Researcher: The target is a secretion system C-terminal sorting domain-containing protein from unclassified Flavobacteriaceae, possibly just one domain of it. The binder is an antibody Fv.

Target sequence: MSCLGLAAQQEAVESFNKNSEEKLAFQLYPNPMTGNTLNIVSDHTGLMSVLVVNILGEVVYETTTYEHFITPNNLKAGIYIVKIMRGGRQGLGRLVVP

Starting Fv: VH: QVQLVQSGAEVKKPGASVKVSCKASGYTFTSGAINWMRQAPGQGLEWMGWIIVVLRLTTYADKFQGRVTFTLDTSISTAYMELSRLRSDDTAVYYCARFSEDDNDKWKGYWGQGTLVTVSS VL: DVVMTQSPLSLPVTLGQPASISCRSSQSLLDEAGITYLHWYLQKPGQSPQLLIYLVSNRASGVPDRFSGSGSGTDFTLKISRVEAEDVGVYYCMQNLNLRWTFGQGTKLEIK

What does the site look like?

Modeller: It centres on a target loop running from Asn54 to Val59, with hydrophobic Ile55 and Leu56 followed by Gly57 and acidic Glu58. Around it lie strand residues such as Ile81 and Arg94, a loop bearing Lys76, and a helix near the N-terminus. Every structure and binding verdict here comes from computation, not experiment.

Binder residues carry H: or L: for the heavy or light chain, and target residues have no prefix. Numbering is sequential along each chain, not by an antibody scheme.

Researcher: In CDR-H3, H:Glu101 makes a salt bridge with Lys76 and a backbone hydrogen bond to Glu58. Does H:E101R improve, impair or maintain binding?

Modeller: It is predicted to maintain it. Arginine keeps the backbone bond and H:Asp105 takes over Lys76, which may offset the charge reversal, although H:Arg98 and H:Ser100 lose their bonds to Glu58. Only improvements are carried forward, so the starting design remains the parent against which variants are judged.

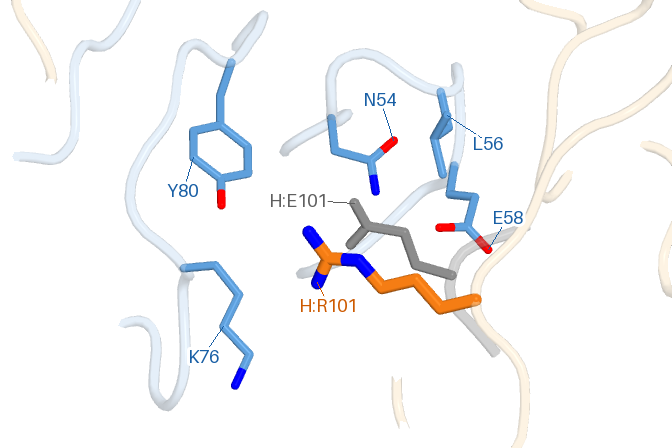
H:E101R near Glu58 and Lys76, with the old side chain gray, the new one orange and target residues blue. Throughout, dashed lines are the polar contacts of just the one model drawn; only those that persist from model to model count as bonds in the text.

Researcher: H:Trp107, in the same loop, rests against Leu56. Is H:W107L a gain, a loss or neutral?

Modeller: A large predicted loss. The variant cannot be placed reliably on the target, so its contacts are unknown. Leucine probably cannot replace the broad surface that the indole ring offers Leu56.

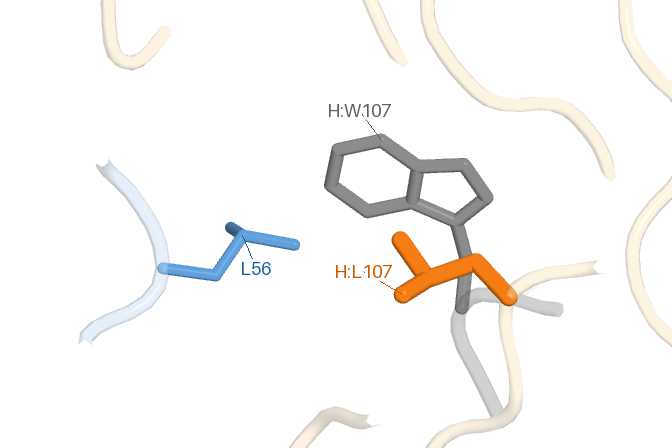
H:W107L with target Leu56.

Researcher: H:Ile52 in CDR-H2 lies against Gly57. Does H:I52P weaken the interaction?

Modeller: Yes, the modelled interaction weakens. Proline makes no lasting target contact, and the backbone bond between H:Ala33 and Gly57 disappears. Neighbours pick up contacts with Ile81 and Lys83, but these apparently do not repay the poorer fit at Gly57.

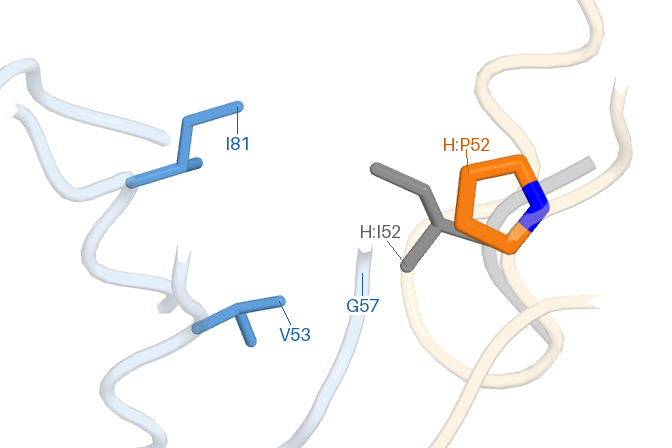
H:I52P with target Val53, Gly57 and Ile81.

Researcher: H:Leu57 in CDR-H2 only grazes Ala12, Phe16 and Ile81, while H:Trp107 covers Leu56. Should I expect H:L57V with H:W107I to boost binding?

Modeller: No, expect a decline. The binder shifts, with valine meeting Ala12 and Phe16 and isoleucine meeting Ser2 and Leu56, while H:Phe99 leaves Leu56. Losing the tryptophan is a plausible cause, given H:W107L, but this pair does not separate the two mutations.

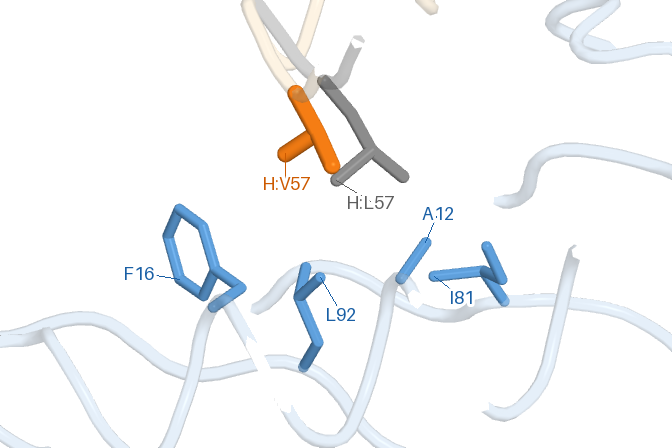
H:L57V with target Ala12, Phe16, Ile81 and Leu92.

Researcher: In CDR-L3, L:Leu99 sits against Gln9 of the helix. Would L:L99I disrupt binding?

Modeller: No, predicted binding looks undisturbed. Isoleucine gives up Gln9 and just brushes Ala12, while L:Gln27 gains contact with Leu4. These small changes may cancel out.

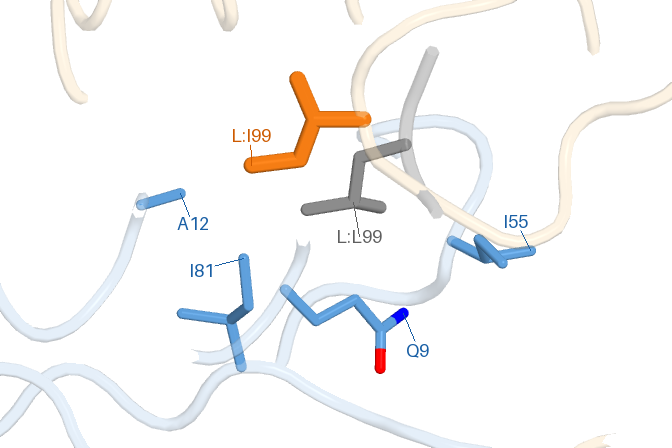
L:L99I with target Gln9, Ala12, Ile55 and Ile81.

Researcher: L:Glu32 in CDR-L1 touches Leu6 and forms a salt bridge with Arg94. What is your estimate for L:E32M?

Modeller: Binding is expected to hold. Methionine loses both contacts and only skims Val96. The salt bridge may be worth little overall, as often happens when water competes for the charges.

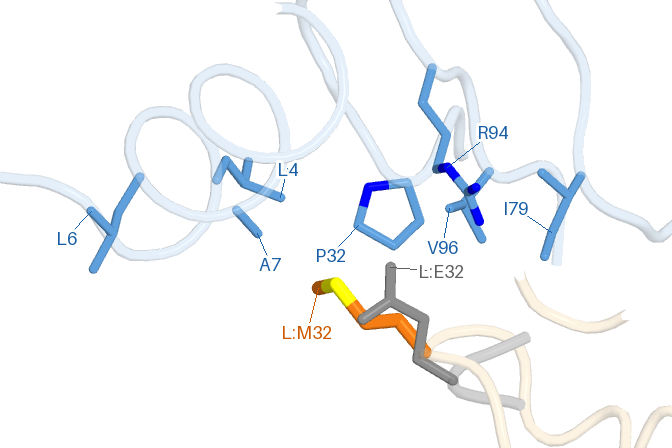
L:E32M with target Leu6, Arg94 and Val96.

Researcher: H:Leu55 in CDR-H2 nestles against Val53, Lys83 and Leu92. How would you label H:L55K?

Modeller: As a predicted loss. Lysine touches Leu51 and forms a salt bridge with Glu62, but the binder moves, and H:Ile52 and H:Val54 lose their packing. This strand surface seems to suit a hydrophobic side chain, and a new charge pair need not compensate for unsettling the loop.

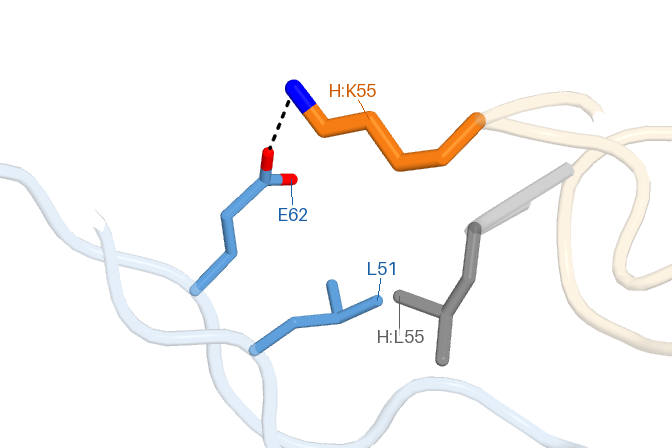
H:L55K with target Leu51 and Glu62, the old binder overlaid on the new pose.

Researcher: L:Leu97 in CDR-L3 contacts Gly5. Does L:L97W weaken the interaction?

Modeller: No, the computed interaction is essentially unaffected. Tryptophan keeps Gly5 and adds Leu4 and a backbone hydrogen bond to Gln9, while L:Asn98 loses Ala8. There appears to be room for bulk here, but little reward.

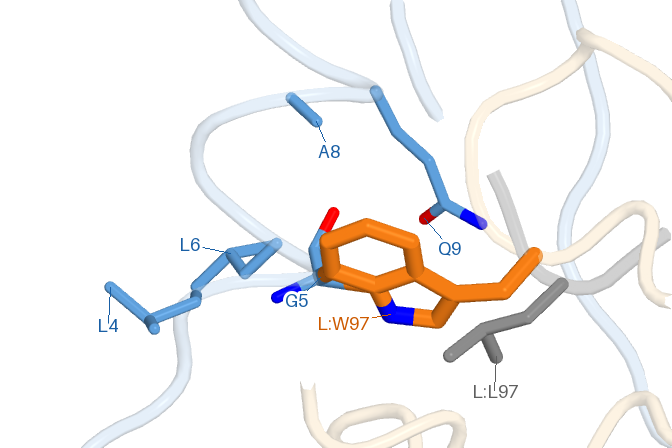
L:L97W with target Leu4, Gly5 and Gln9.

Researcher: L:Ser28 in CDR-L1 hardly reaches Ser2. Should I expect a boost from L:S28N?

Modeller: No, expect no change. Asparagine is just as marginal against Ser2, although L:Gln27 picks up Leu4. One small polar residue probably serves as well as another at this edge.

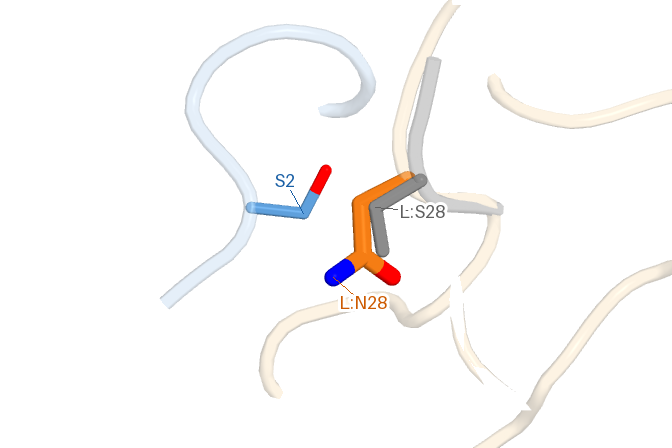
L:S28N with target Ser2.

Researcher: H:Ala33 in CDR-H1 sits against Gly57, and their backbones share a hydrogen bond. Would H:A33Y disrupt binding?

Modeller: Yes, predicted binding is severely disrupted. Tyrosine spreads over Ile55, Leu56 and Gly57 and hydrogen-bonds to the backbone of the first two. However, H:Trp50 loses Ile55 and Leu56, and H:Ser31 loses its bond to Val59. The ring likely wins its contacts by crowding out its neighbours.

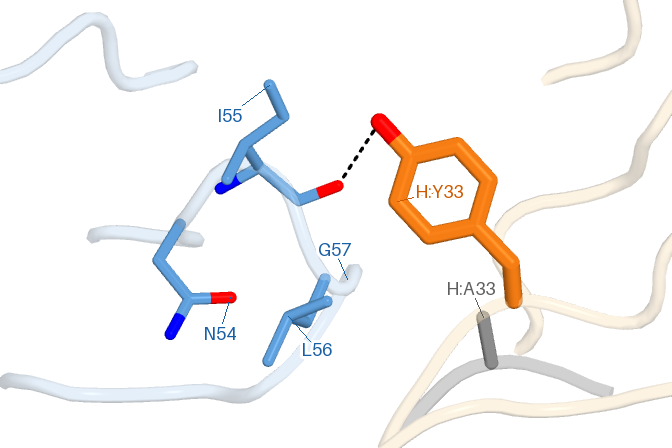
H:A33Y with target Ile55, Leu56 and Gly57.

Researcher: Back at L:Leu99, which leans on Gln9, does L:L99V improve, impair or maintain binding?

Modeller: It is predicted to improve it, and this variant becomes the parent. Valine only brushes Ile55, while H:Leu55 loses Leu92 and L:Glu32 loses Leu6. The contacts do not explain the gain.

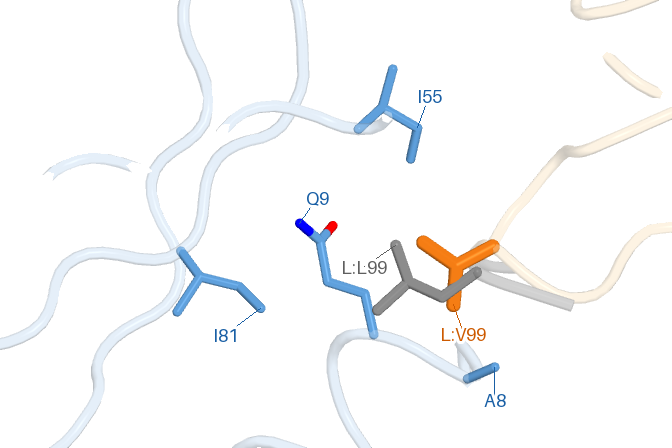
L:L99V with target Ala8, Gln9, Ile55 and Ile81.

Researcher: H:Ala33 still holds Gly57, and H:Ser100 in CDR-H3 hydrogen-bonds to Glu58. Is H:A33L with H:S100T a gain, a loss or neutral?

Modeller: A computed loss. Threonine keeps the Glu58 bond, and leucine meets Leu56 through both side chain and backbone. As with tyrosine, H:Trp50 loses Ile55 and Leu56, and H:Ser31 loses Val59. That repeat suggests crowding at H:33, though threonine may contribute.

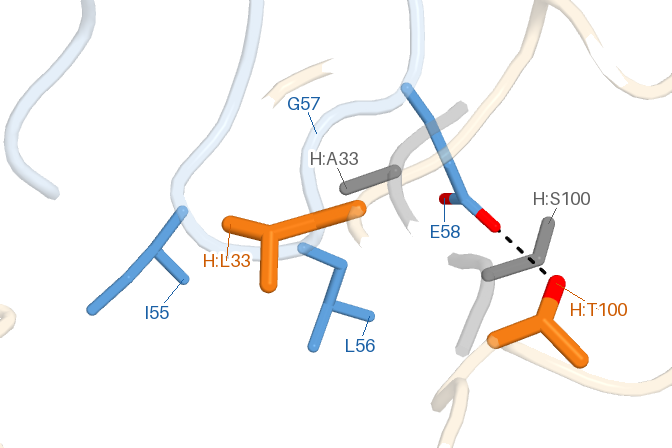
H:A33L and H:S100T with target Ile55, Leu56, Gly57 and Glu58.

Researcher: H:Ser31 in CDR-H1 pairs backbone to backbone with Val59. Does H:S31N weaken the interaction?

Modeller: No, the modelled interaction tightens, and the mutation joins L:L99V in the parent. Asparagine lies against Glu58 and hydrogen-bonds to the Val59 backbone. H:Gly32 now pairs with the backbone of Gly57, and H:Ala33 switches from Gly57 to Leu56. The benefit may come from this run of bonds along the target loop. The bulky H:33 variants make the same two backbone pairings, but give up the bond to Val59.

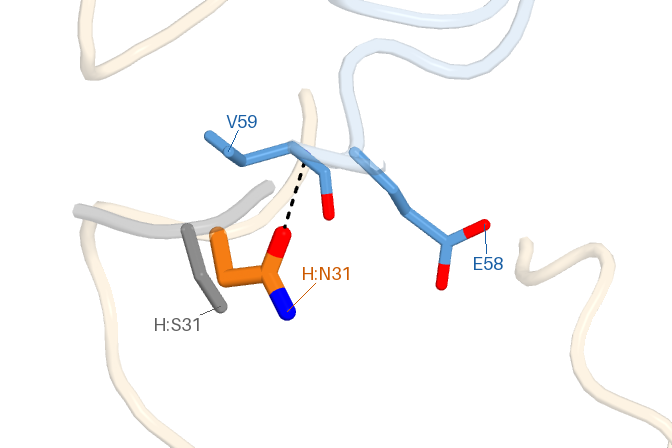
H:S31N with target Glu58 and Val59.

Researcher: H:Ser100 keeps its hydrogen bond to Glu58 in this parent. Should I expect H:S100N to boost binding?

Modeller: No, expect a decline. Asparagine loses that bond and makes only glancing contact with Leu56 and Glu58. Its longer amide presumably cannot meet the carboxylate as the short hydroxyl does.

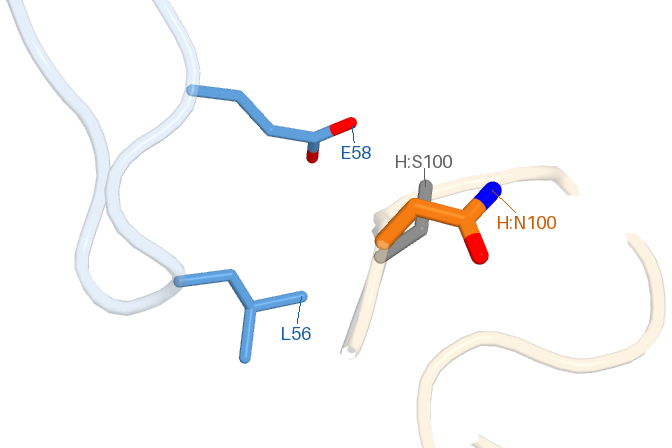
H:S100N with target Leu56 and Glu58.

Researcher: L:Tyr37 in CDR-L1 contacts Ile55, and L:Val99 now rests on Gln9. Would L:Y37L with L:V99M disrupt binding?

Modeller: No, the pair enhances predicted binding, and both enter the parent. Leucine keeps the Ile55 contact, while methionine keeps Gln9 and also reaches Ile81. Its long, flexible side chain may help bridge helix and strand, but neither mutation appears alone, so the credit belongs to the pair.

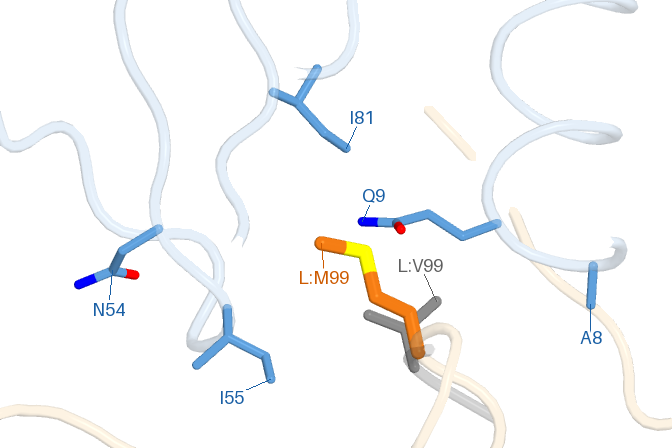
L:V99M with target Gln9, Ile55 and Ile81.

Researcher: H:Gly109 in CDR-H3 has no consistent contact with the target. What is your estimate for H:G109S?

Modeller: Binding is expected to stay about the same. Serine does not engage the target either, which probably explains the tolerance, although H:Leu57 loses Ala12 and L:Arg100 loses Ala8.

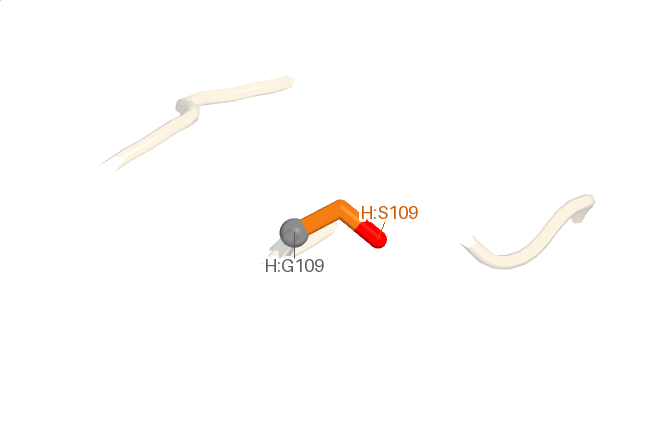
H:G109S, the old binder overlaid on the new pose, with no target residue near enough to draw.

Researcher: L:Trp101 in CDR-L3 touches Leu56 in the starting design but has no stable target contact in this parent. How would you label L:W101I?

Modeller: Neutral, by prediction. Isoleucine also stays off the target, and H:Glu101 comes near the like-charged Glu58 without evident cost. Unlike H:Trp107, this tryptophan seems to have no interface packing left to lose.

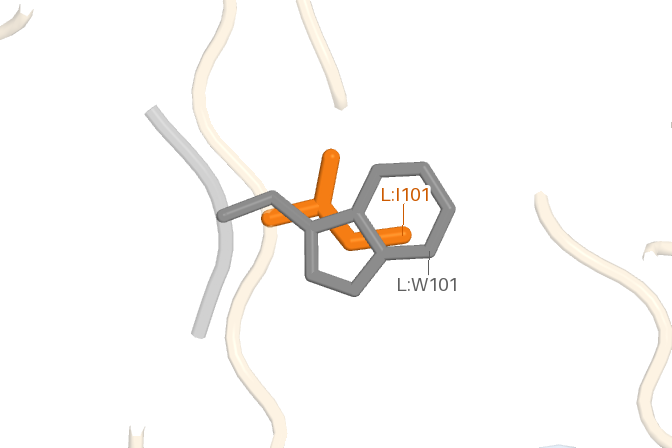
L:W101I, with no target residue near enough to draw.

Researcher: H:Val54 in CDR-H2 lightly touches Leu51, Val53, Val59 and Lys83. Does H:V54W weaken the interaction?

Modeller: Yes, it is predicted to. Tryptophan presses on Leu51 and Val59, but H:Asn31 loses its contact with Glu58 and H:Ala33 its backbone bond to Leu56. The larger ring may nudge CDR-H1 away from the target loop.

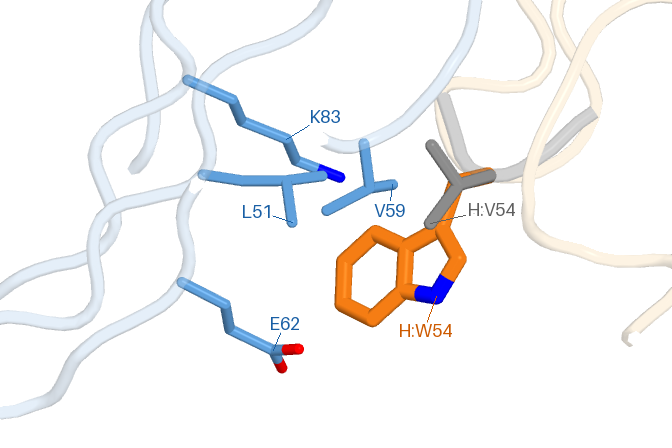
H:V54W with target Leu51, Val59, Glu62 and Lys83, the old binder overlaid on the new pose.

Researcher: Which design ranks best overall?

Modeller: The one carrying H:S31N, L:Y37L and L:L99M, the last by way of valine. Its predicted binding is far better than the starting design's, and its interface is modelled with confidence.

Final Fv: VH: QVQLVQSGAEVKKPGASVKVSCKASGYTFTNGAINWMRQAPGQGLEWMGWIIVVLRLTTYADKFQGRVTFTLDTSISTAYMELSRLRSDDTAVYYCARFSEDDNDKWKGYWGQGTLVTVSS VL: DVVMTQSPLSLPVTLGQPASISCRSSQSLLDEAGITLLHWYLQKPGQSPQLLIYLVSNRASGVPDRFSGSGSGTDFTLKISRVEAEDVGVYYCMQNLNMRWTFGQGTKLEIK

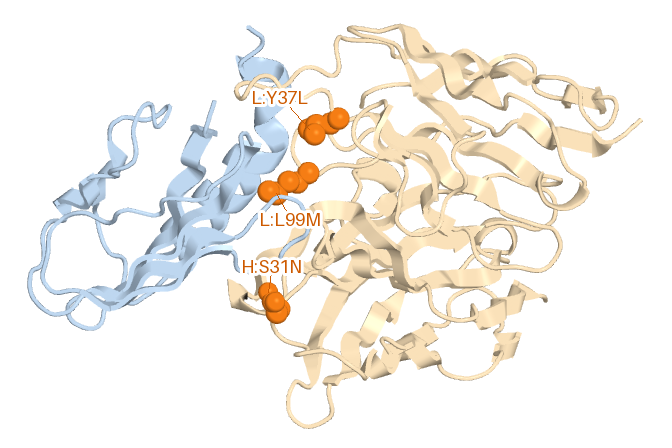
The final complex, with the target pale blue, the binder pale orange and side chains that differ from the start as orange spheres.

Researcher: So what does this target want from a binder?

Modeller: The predictions favor a close fit along the target loop from Ile55 to Val59. That means asparagine at H:31, with small H:Gly32 and H:Ala33 letting the backbones pair. Hydrophobic side chains surround the loop: tryptophan at H:107, isoleucine at H:52, and H:Trp50 and L:Leu37 against Ile55. On the polar side, H:Arg98 pairs with Glu58, H:Glu101 and H:Asp105 pair with Lys76, and serine is preferred to asparagine at H:100.

On the strands, they favor leucine over lysine at H:55, and methionine at L:99 reaching Ile81, at least alongside L:Leu37. They disfavor bulk at H:33 or H:54, proline at H:52 and a smaller aliphatic residue at H:107. Positions L:28, L:32, L:97, L:101, H:101 and H:109 tolerate the mutations discussed. Above all, they caution against adding a contact at the expense of the neighbours' hold on the central loop.